# Nanobody substitutions against a gammaproteobacterial Sel1 repeat protein

The target is a Sel1 repeat family protein from Gammaproteobacteria.

Target sequence: MKRLIFSSALLISAFSFSAHAATSFEVEEFNRASIDAMDALQSKNYDRAYENLNIASKLGNKISQFALALMYLQGLGVEQDVTQAYLWLNVAAEGKERKWRDVRDQIKSSLSSEQKAALQPMIDEYIAMYGEDAQEVSCYKRAEMGTNRKLMQCSKYRTPGK

Starting nanobody, numbered sequentially along the chain: QVKLEESGGGLVQAGRSLRLSCAASEHNLSDYVMGWFRQAPGKERESVAVIYWSTGRASYADSVKGRFTISRDNAKKTLYLQMNSLKPEDTAVYYCAAGLMYRRVPDSWGQGTQVTVSS

Predicted complex (target, then binder):
């Protein structure tokens, strides 16, 4: 009755953009884009920073997602867009960084109940696309060598077989 | 979904070159990863080269590195594969593929174009 459906679906989805199973270009771009974005921000090259933050954020990097939100909030490298800033702040909030949540909450406090309700489905969609589970990214705080400070670090993984 | 149309395949002697083209029907490709795949008779389809549309950064299969170059023209919304120093083992149907960078599997495929490399 339904046995042929399962076979056909599995055969079609076997391919990946990755060139090799041992190394995913996706994971390489996640790492490269986040580093290049931070270098660009430090150099105030905002066009290059936005380009790389967009890639890293859509590949799930929480640090990049927070930085991208600030770019939208301040109109750096991209036209100012408080809605995009708010959406990305909500995705970044998965990382449970208090300072990031404070920025998100400051914007949230300026929204009407109608605006919050209209934005919630968009927030849910952004988390479904760019969140930690969707992108197989884990973010955690680790002590920086030679200091007592903890800095957030994010790692991306590739589950075999997708 | 993006409509993809390949062209440029054909019969070519070993050591010669060929350029494949893939026209895309999408106005904004900035969030896309595009690539070339190939399938030889009796073999599994394999990735040849992929490119992040926005930056032009690319990755290649080891078997083609140094011989093939993937590129794109944003004005024409066209993906290219320049294939130099062709070998008989490059004989395959070549497919253009596209997908959003935050998805793992291409969601759009071209019809394929045959490349045959004679000794």

All structures and binding effects described here are predicted by computation, and none is measured in a laboratory.

## CDR1, CDR2 and the target's helices

The first round, p.Ala58Phe, is predicted to impair binding severely. The binder's Ala58, in CDR2, only grazes target Phe25, and the variant has no reliable docking arrangement. A phenyl ring may be too bulky here, and alanine stays.

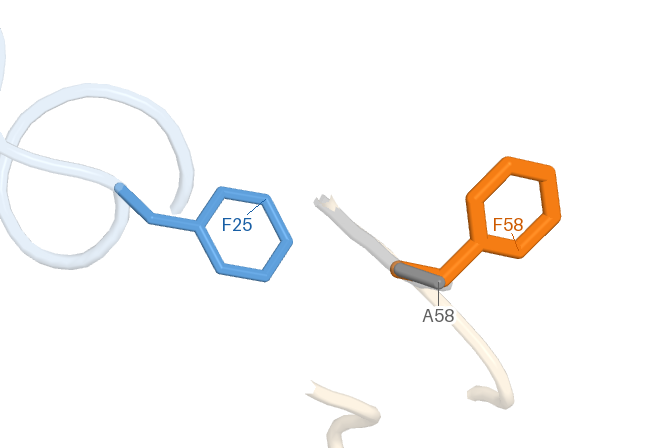
The p.Ala58Phe variant overlaid on the earlier pose near target Phe25, with the old side chain gray, the new one orange and target residues blue. Only one of the repeated predictions is pictured each time, with dashes for its possible hydrogen bonds; only those that persist from model to model count as bonds in the text.

With p.Asp31Asn, predicted affinity falls sharply. In CDR1, Asp31 hydrogen-bonds to target Asn54 and forms a salt bridge with target Lys58. Asparagine keeps the shape but lacks the charge, so the lost ion pair probably explains why the variant cannot be placed with confidence. Aspartate is retained.

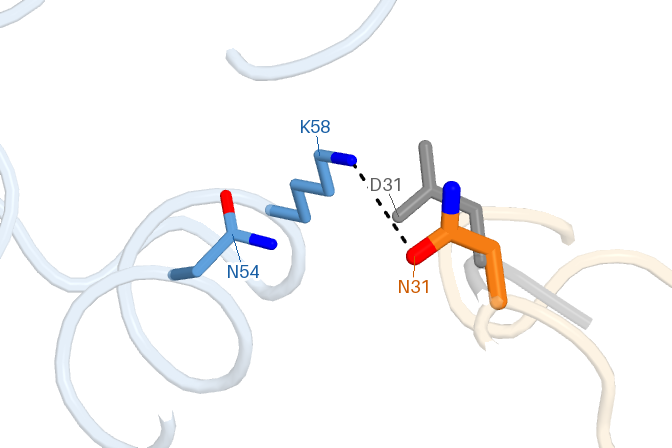
The p.Asp31Asn substitution with target Asn54 and Lys58.

The CDR3 substitution p.Met101Ile is expected to enhance affinity greatly. Methionine lies against target Ile55 and Lys58, while isoleucine keeps both and adds target Leu59. The binder's Tyr52 also reaches target Ile55, although its Asp31 and Tyr102 lose packing against target Lys58. A branched, less flexible side chain seems to fit this largely nonpolar patch better. This variant becomes the best design so far.

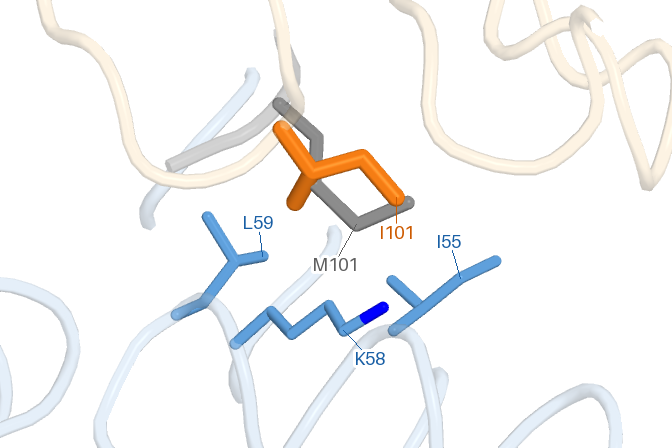
The p.Met101Ile substitution with target Ile55, Lys58 and Leu59.

The p.Tyr52Lys variant scores far below that design and is set aside. The binder's Tyr52 rests against target Phe25, Glu29 and Ile55, whereas lysine yields no dependable pose. A possible ion pair with the glutamate apparently cannot replace the ring's broad packing surface.

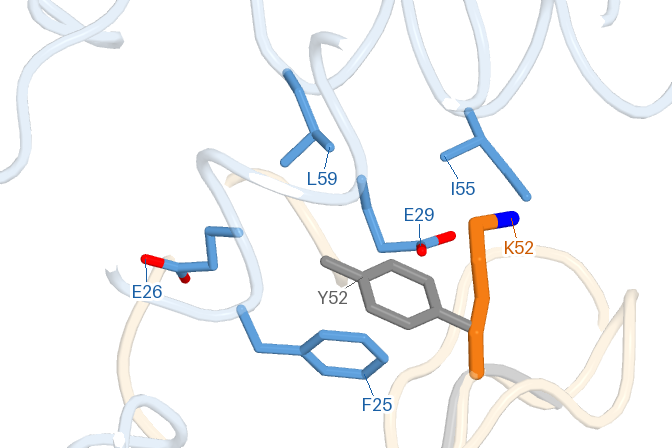
The p.Tyr52Lys variant overlaid on the earlier pose near target Phe25, Glu29 and Ile55.

Next, p.Ser54Phe is predicted to bind much more weakly and is discarded. The binder's Ser54 makes only glancing contact with target Glu51 and Ile55. Phenylalanine leaves the complex poorly defined, which suggests that light contact need not mean spare room.

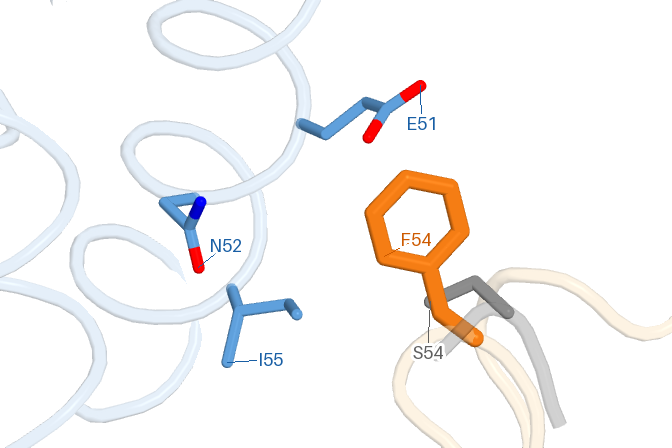
The p.Ser54Phe substitution with target Glu51, Asn52 and Ile55.

## The CDR3 and CDR2 surfaces

Predicted affinity falls steeply with p.Pro106Ala, and proline is kept. In CDR3, Pro106 sits against target Phe15 and Phe17. The variant docks differently, with Ala106 forming a backbone-to-backbone hydrogen bond to target Ala143. The smaller side chain may offer too little nonpolar surface to hold the earlier arrangement.

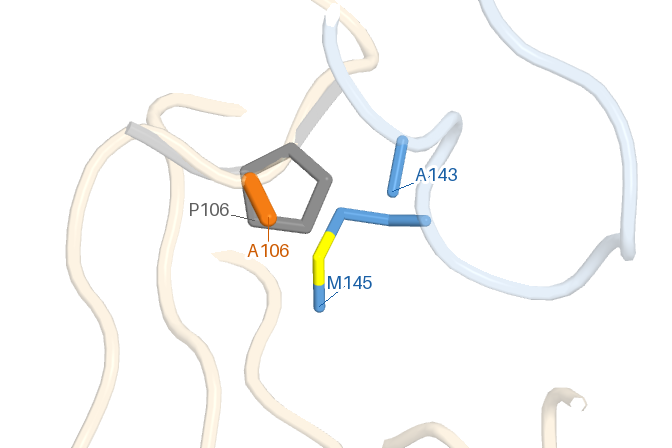
The p.Pro106Ala substitution near target Ala143 and Met145, with the old binder overlaid on the new pose.

The substitution p.Ser54Arg is expected to reduce affinity and is not adopted. Where serine brushes target Glu51 and Ile55, arginine forms a salt bridge with target Glu29 but approaches the like-charged target Arg32. The binder shifts, its Asp31 loses its bonds to target Asn54 and Lys58, and its Tyr52 leaves target Ile55. As with phenylalanine, a large residue here seems to disturb the surrounding fit.

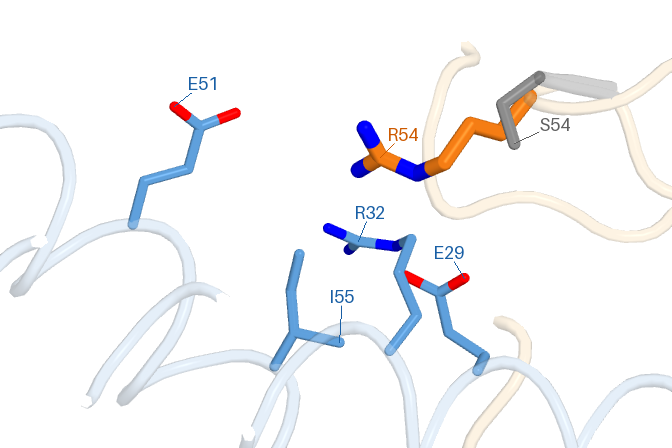
The p.Ser54Arg substitution near target Glu29, Arg32, Glu51 and Ile55, with the old binder overlaid on the new pose.

In the next round, p.Ser59Tyr is predicted to improve binding. The CDR2 serine touches only target Phe25, while tyrosine extends across target Phe25, Glu28 and Glu29 and hydrogen-bonds to Glu29. The wider coverage appears to outweigh packing lost by the binder's Phe37, Val50 and Tyr52. Tyr59 joins Ile101 in the best design so far.

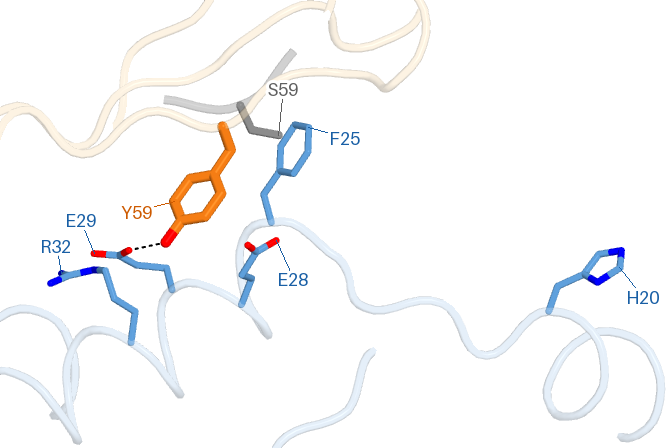
The p.Ser59Tyr substitution with target Phe25, Glu28, Glu29 and their neighbors.

The p.Tyr52Glu variant is predicted to bind far more weakly, so tyrosine remains. The binder's Tyr52 now lies against target Glu29 and Ile55, and glutamate gives no credible pose. Repulsion from Glu29 may contribute, but lysine fares similarly, making loss of the ring the likelier shared cause.

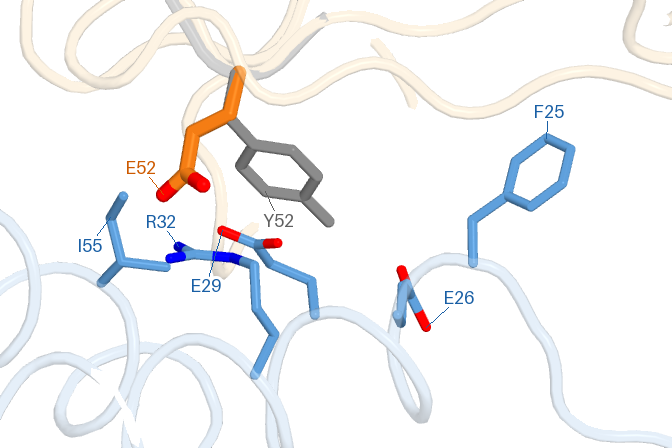
The p.Tyr52Glu variant overlaid on the earlier pose near target Glu29 and Ile55.

With p.Pro106Met, predicted affinity is essentially unchanged, and the substitution is not kept. By this stage the binder's Pro106 has no persistent target contact. Methionine reaches target Ala22 in a shifted pose, where the binder's Arg104 gains a salt bridge to target Glu26 but its Ile101 leaves target Leu59. These gains and losses may cancel.

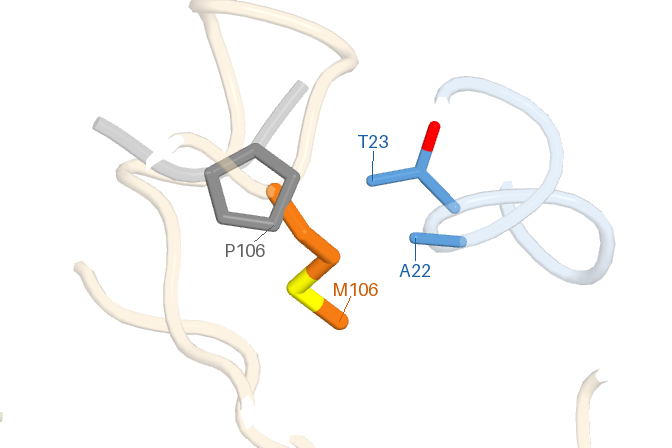
The p.Pro106Met substitution with target Ala22 and Thr23.

The substitution p.Tyr59Lys is expected to reduce affinity drastically and is dropped. The binder's Tyr59 covers target Phe25, Glu28 and Glu29, yet lysine cannot be docked convincingly despite those acidic neighbors. The site seems to favor an uncharged side chain, perhaps because burying a charge beside target Phe25 is costly.

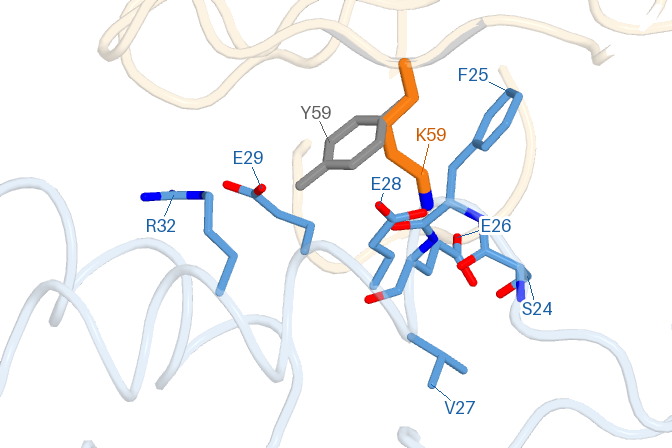
The p.Tyr59Lys variant overlaid on the earlier pose near target Phe25, Glu28 and Glu29.

## Charged and polar regions of the interface

The p.Arg104Trp variant scores far below the best design so far, which keeps its arginine. In CDR3, Arg104 forms a salt bridge with target Glu136 and lies against target Arg158 despite their like charges. Tryptophan leaves the binding mode uncertain, plausibly because it removes the ion pair and adds rigid bulk.

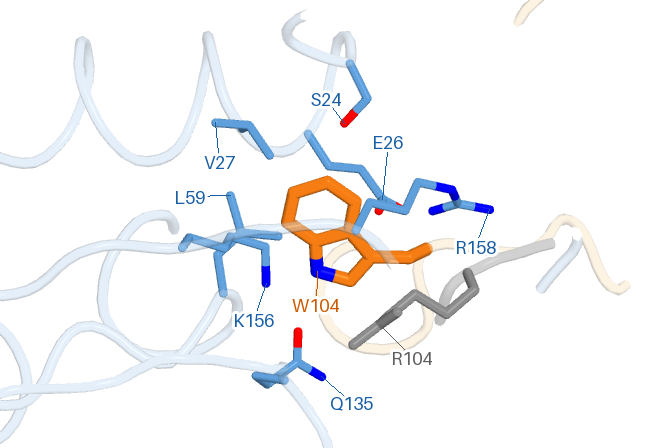
The p.Arg104Trp variant overlaid on the earlier pose near target Glu26, Gln135, Lys156 and Arg158.

Predicted affinity rises with p.Gly99Lys. This CDR3 glycine has no lasting target contact, whereas lysine reaches target Glu26 and forms a salt bridge. The binder's Arg57 also gains a salt bridge to target Glu29 and a hydrogen bond to target Asn52, and no longer sits unfavorably near the charge of target Arg32. Better charge pairing probably accounts for the gain, and Lys99 is carried forward.

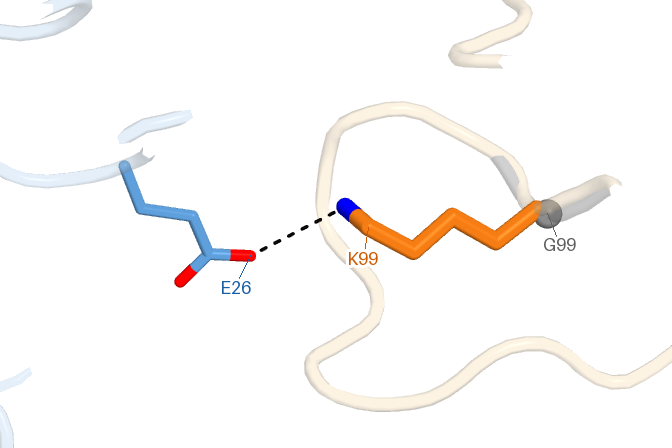
The p.Gly99Lys substitution with target Glu26.

The p.Thr55Lys variant scores about level with this design and is not retained. Like the CDR2 threonine, lysine contacts target Glu51 and Ile55, and it adds salt bridges to target Glu29 and Asp36 and a hydrogen bond to target Asn52. However, the binder's Arg57 loses its own bond to that asparagine, and its Lys99 loses the bridge to target Glu26. The new interactions seem to be traded for existing ones.

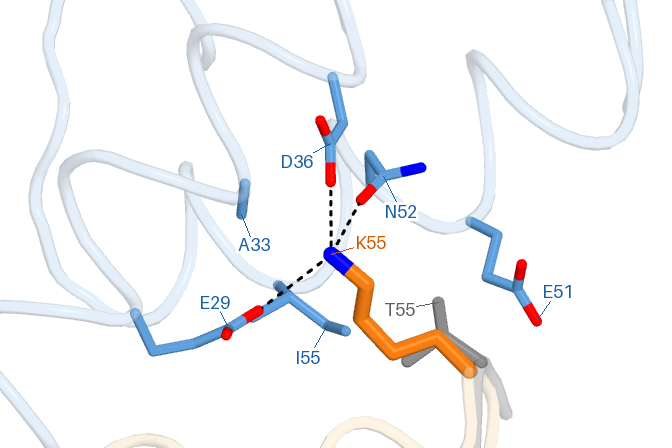
The p.Thr55Lys substitution with target Glu29, Asp36, Glu51, Asn52 and Ile55.

The substitution p.Asp31Gly is predicted to impair binding heavily, so aspartate stays. Glycine removes the side chain that bonds to target Asn54 and Lys58, and no trustworthy pose emerges. Together with the asparagine result, this points to a need for the carboxylate.

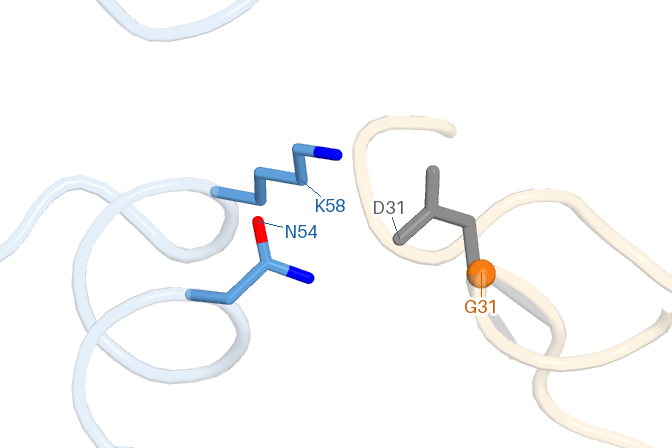
The p.Asp31Gly variant overlaid on the earlier pose near target Asn54 and Lys58.

With p.Tyr59Met, predicted affinity barely moves, and tyrosine is kept. Methionine preserves the packing against target Phe25, Glu28 and Glu29 without the hydrogen bond to Glu29, while the binder's Arg57 gains packing against that glutamate. Large, uncharged coverage therefore appears to matter more than the hydroxyl.

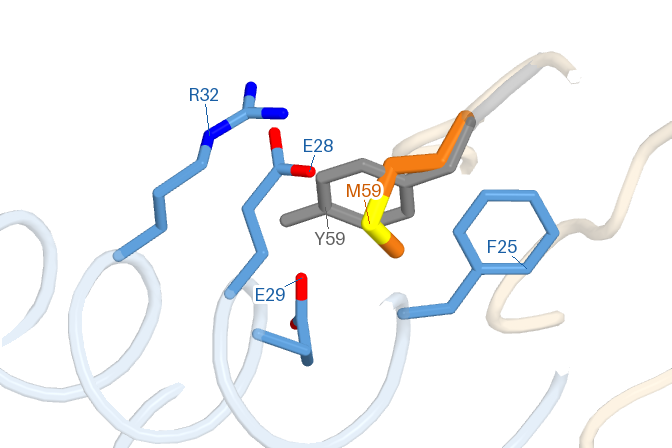
The p.Tyr59Met substitution near target Phe25, Glu28 and Glu29, with the old binder overlaid on the new pose.

## What the target favors in a binder

The best design overall carries p.Ser59Tyr/p.Gly99Lys/p.Met101Ile. It has a confidently modelled interface and is predicted to bind far more tightly than the starting nanobody.

Final sequence: QVKLEESGGGLVQAGRSLRLSCAASEHNLSDYVMGWFRQAPGKERESVAVIYWSTGRAYYADSVKGRFTISRDNAKKTLYLQMNSLKPEDTAVYYCAAKLIYRRVPDSWGQGTQVTVSS

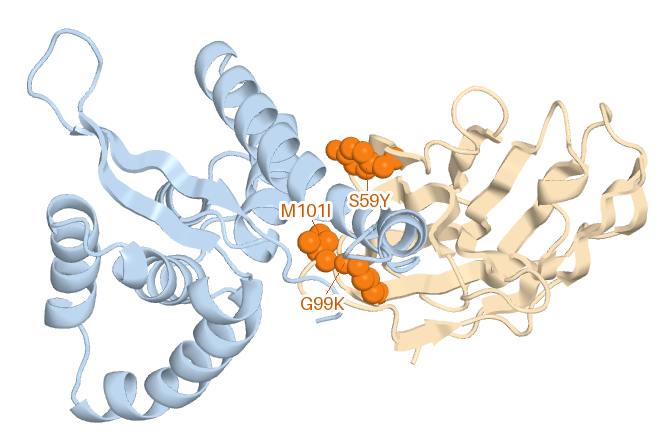
The final complex, with the target pale blue, the binder pale orange and the substituted side chains as orange spheres.

The predictions favor close packing on the target's helices, with isoleucine at binder position 101 against target Ile55, Lys58 and Leu59, and tyrosine at binder position 52 against target Glu29 and Ile55. Binder position 59 suits a large uncharged residue, tyrosine or methionine, over target Phe25, Glu28 and Glu29.

They also favor specific charge pairs, joining binder Asp31 to target Lys58, binder Lys99 to target Glu26, and binder Arg104 to target Glu136. The binder's Arg57, which bridges target Glu29 and Asp36, and its Tyr102, against target Met129 and Tyr130, also contribute modelled contacts but remain untested by substitution.

The predictions argue against bulky residues at binder positions 54 and 58, charge at 52, lysine at 59, alanine at 106, and neutral replacements for Asp31 or Arg104. An added salt bridge appears to help only when the existing interactions survive it.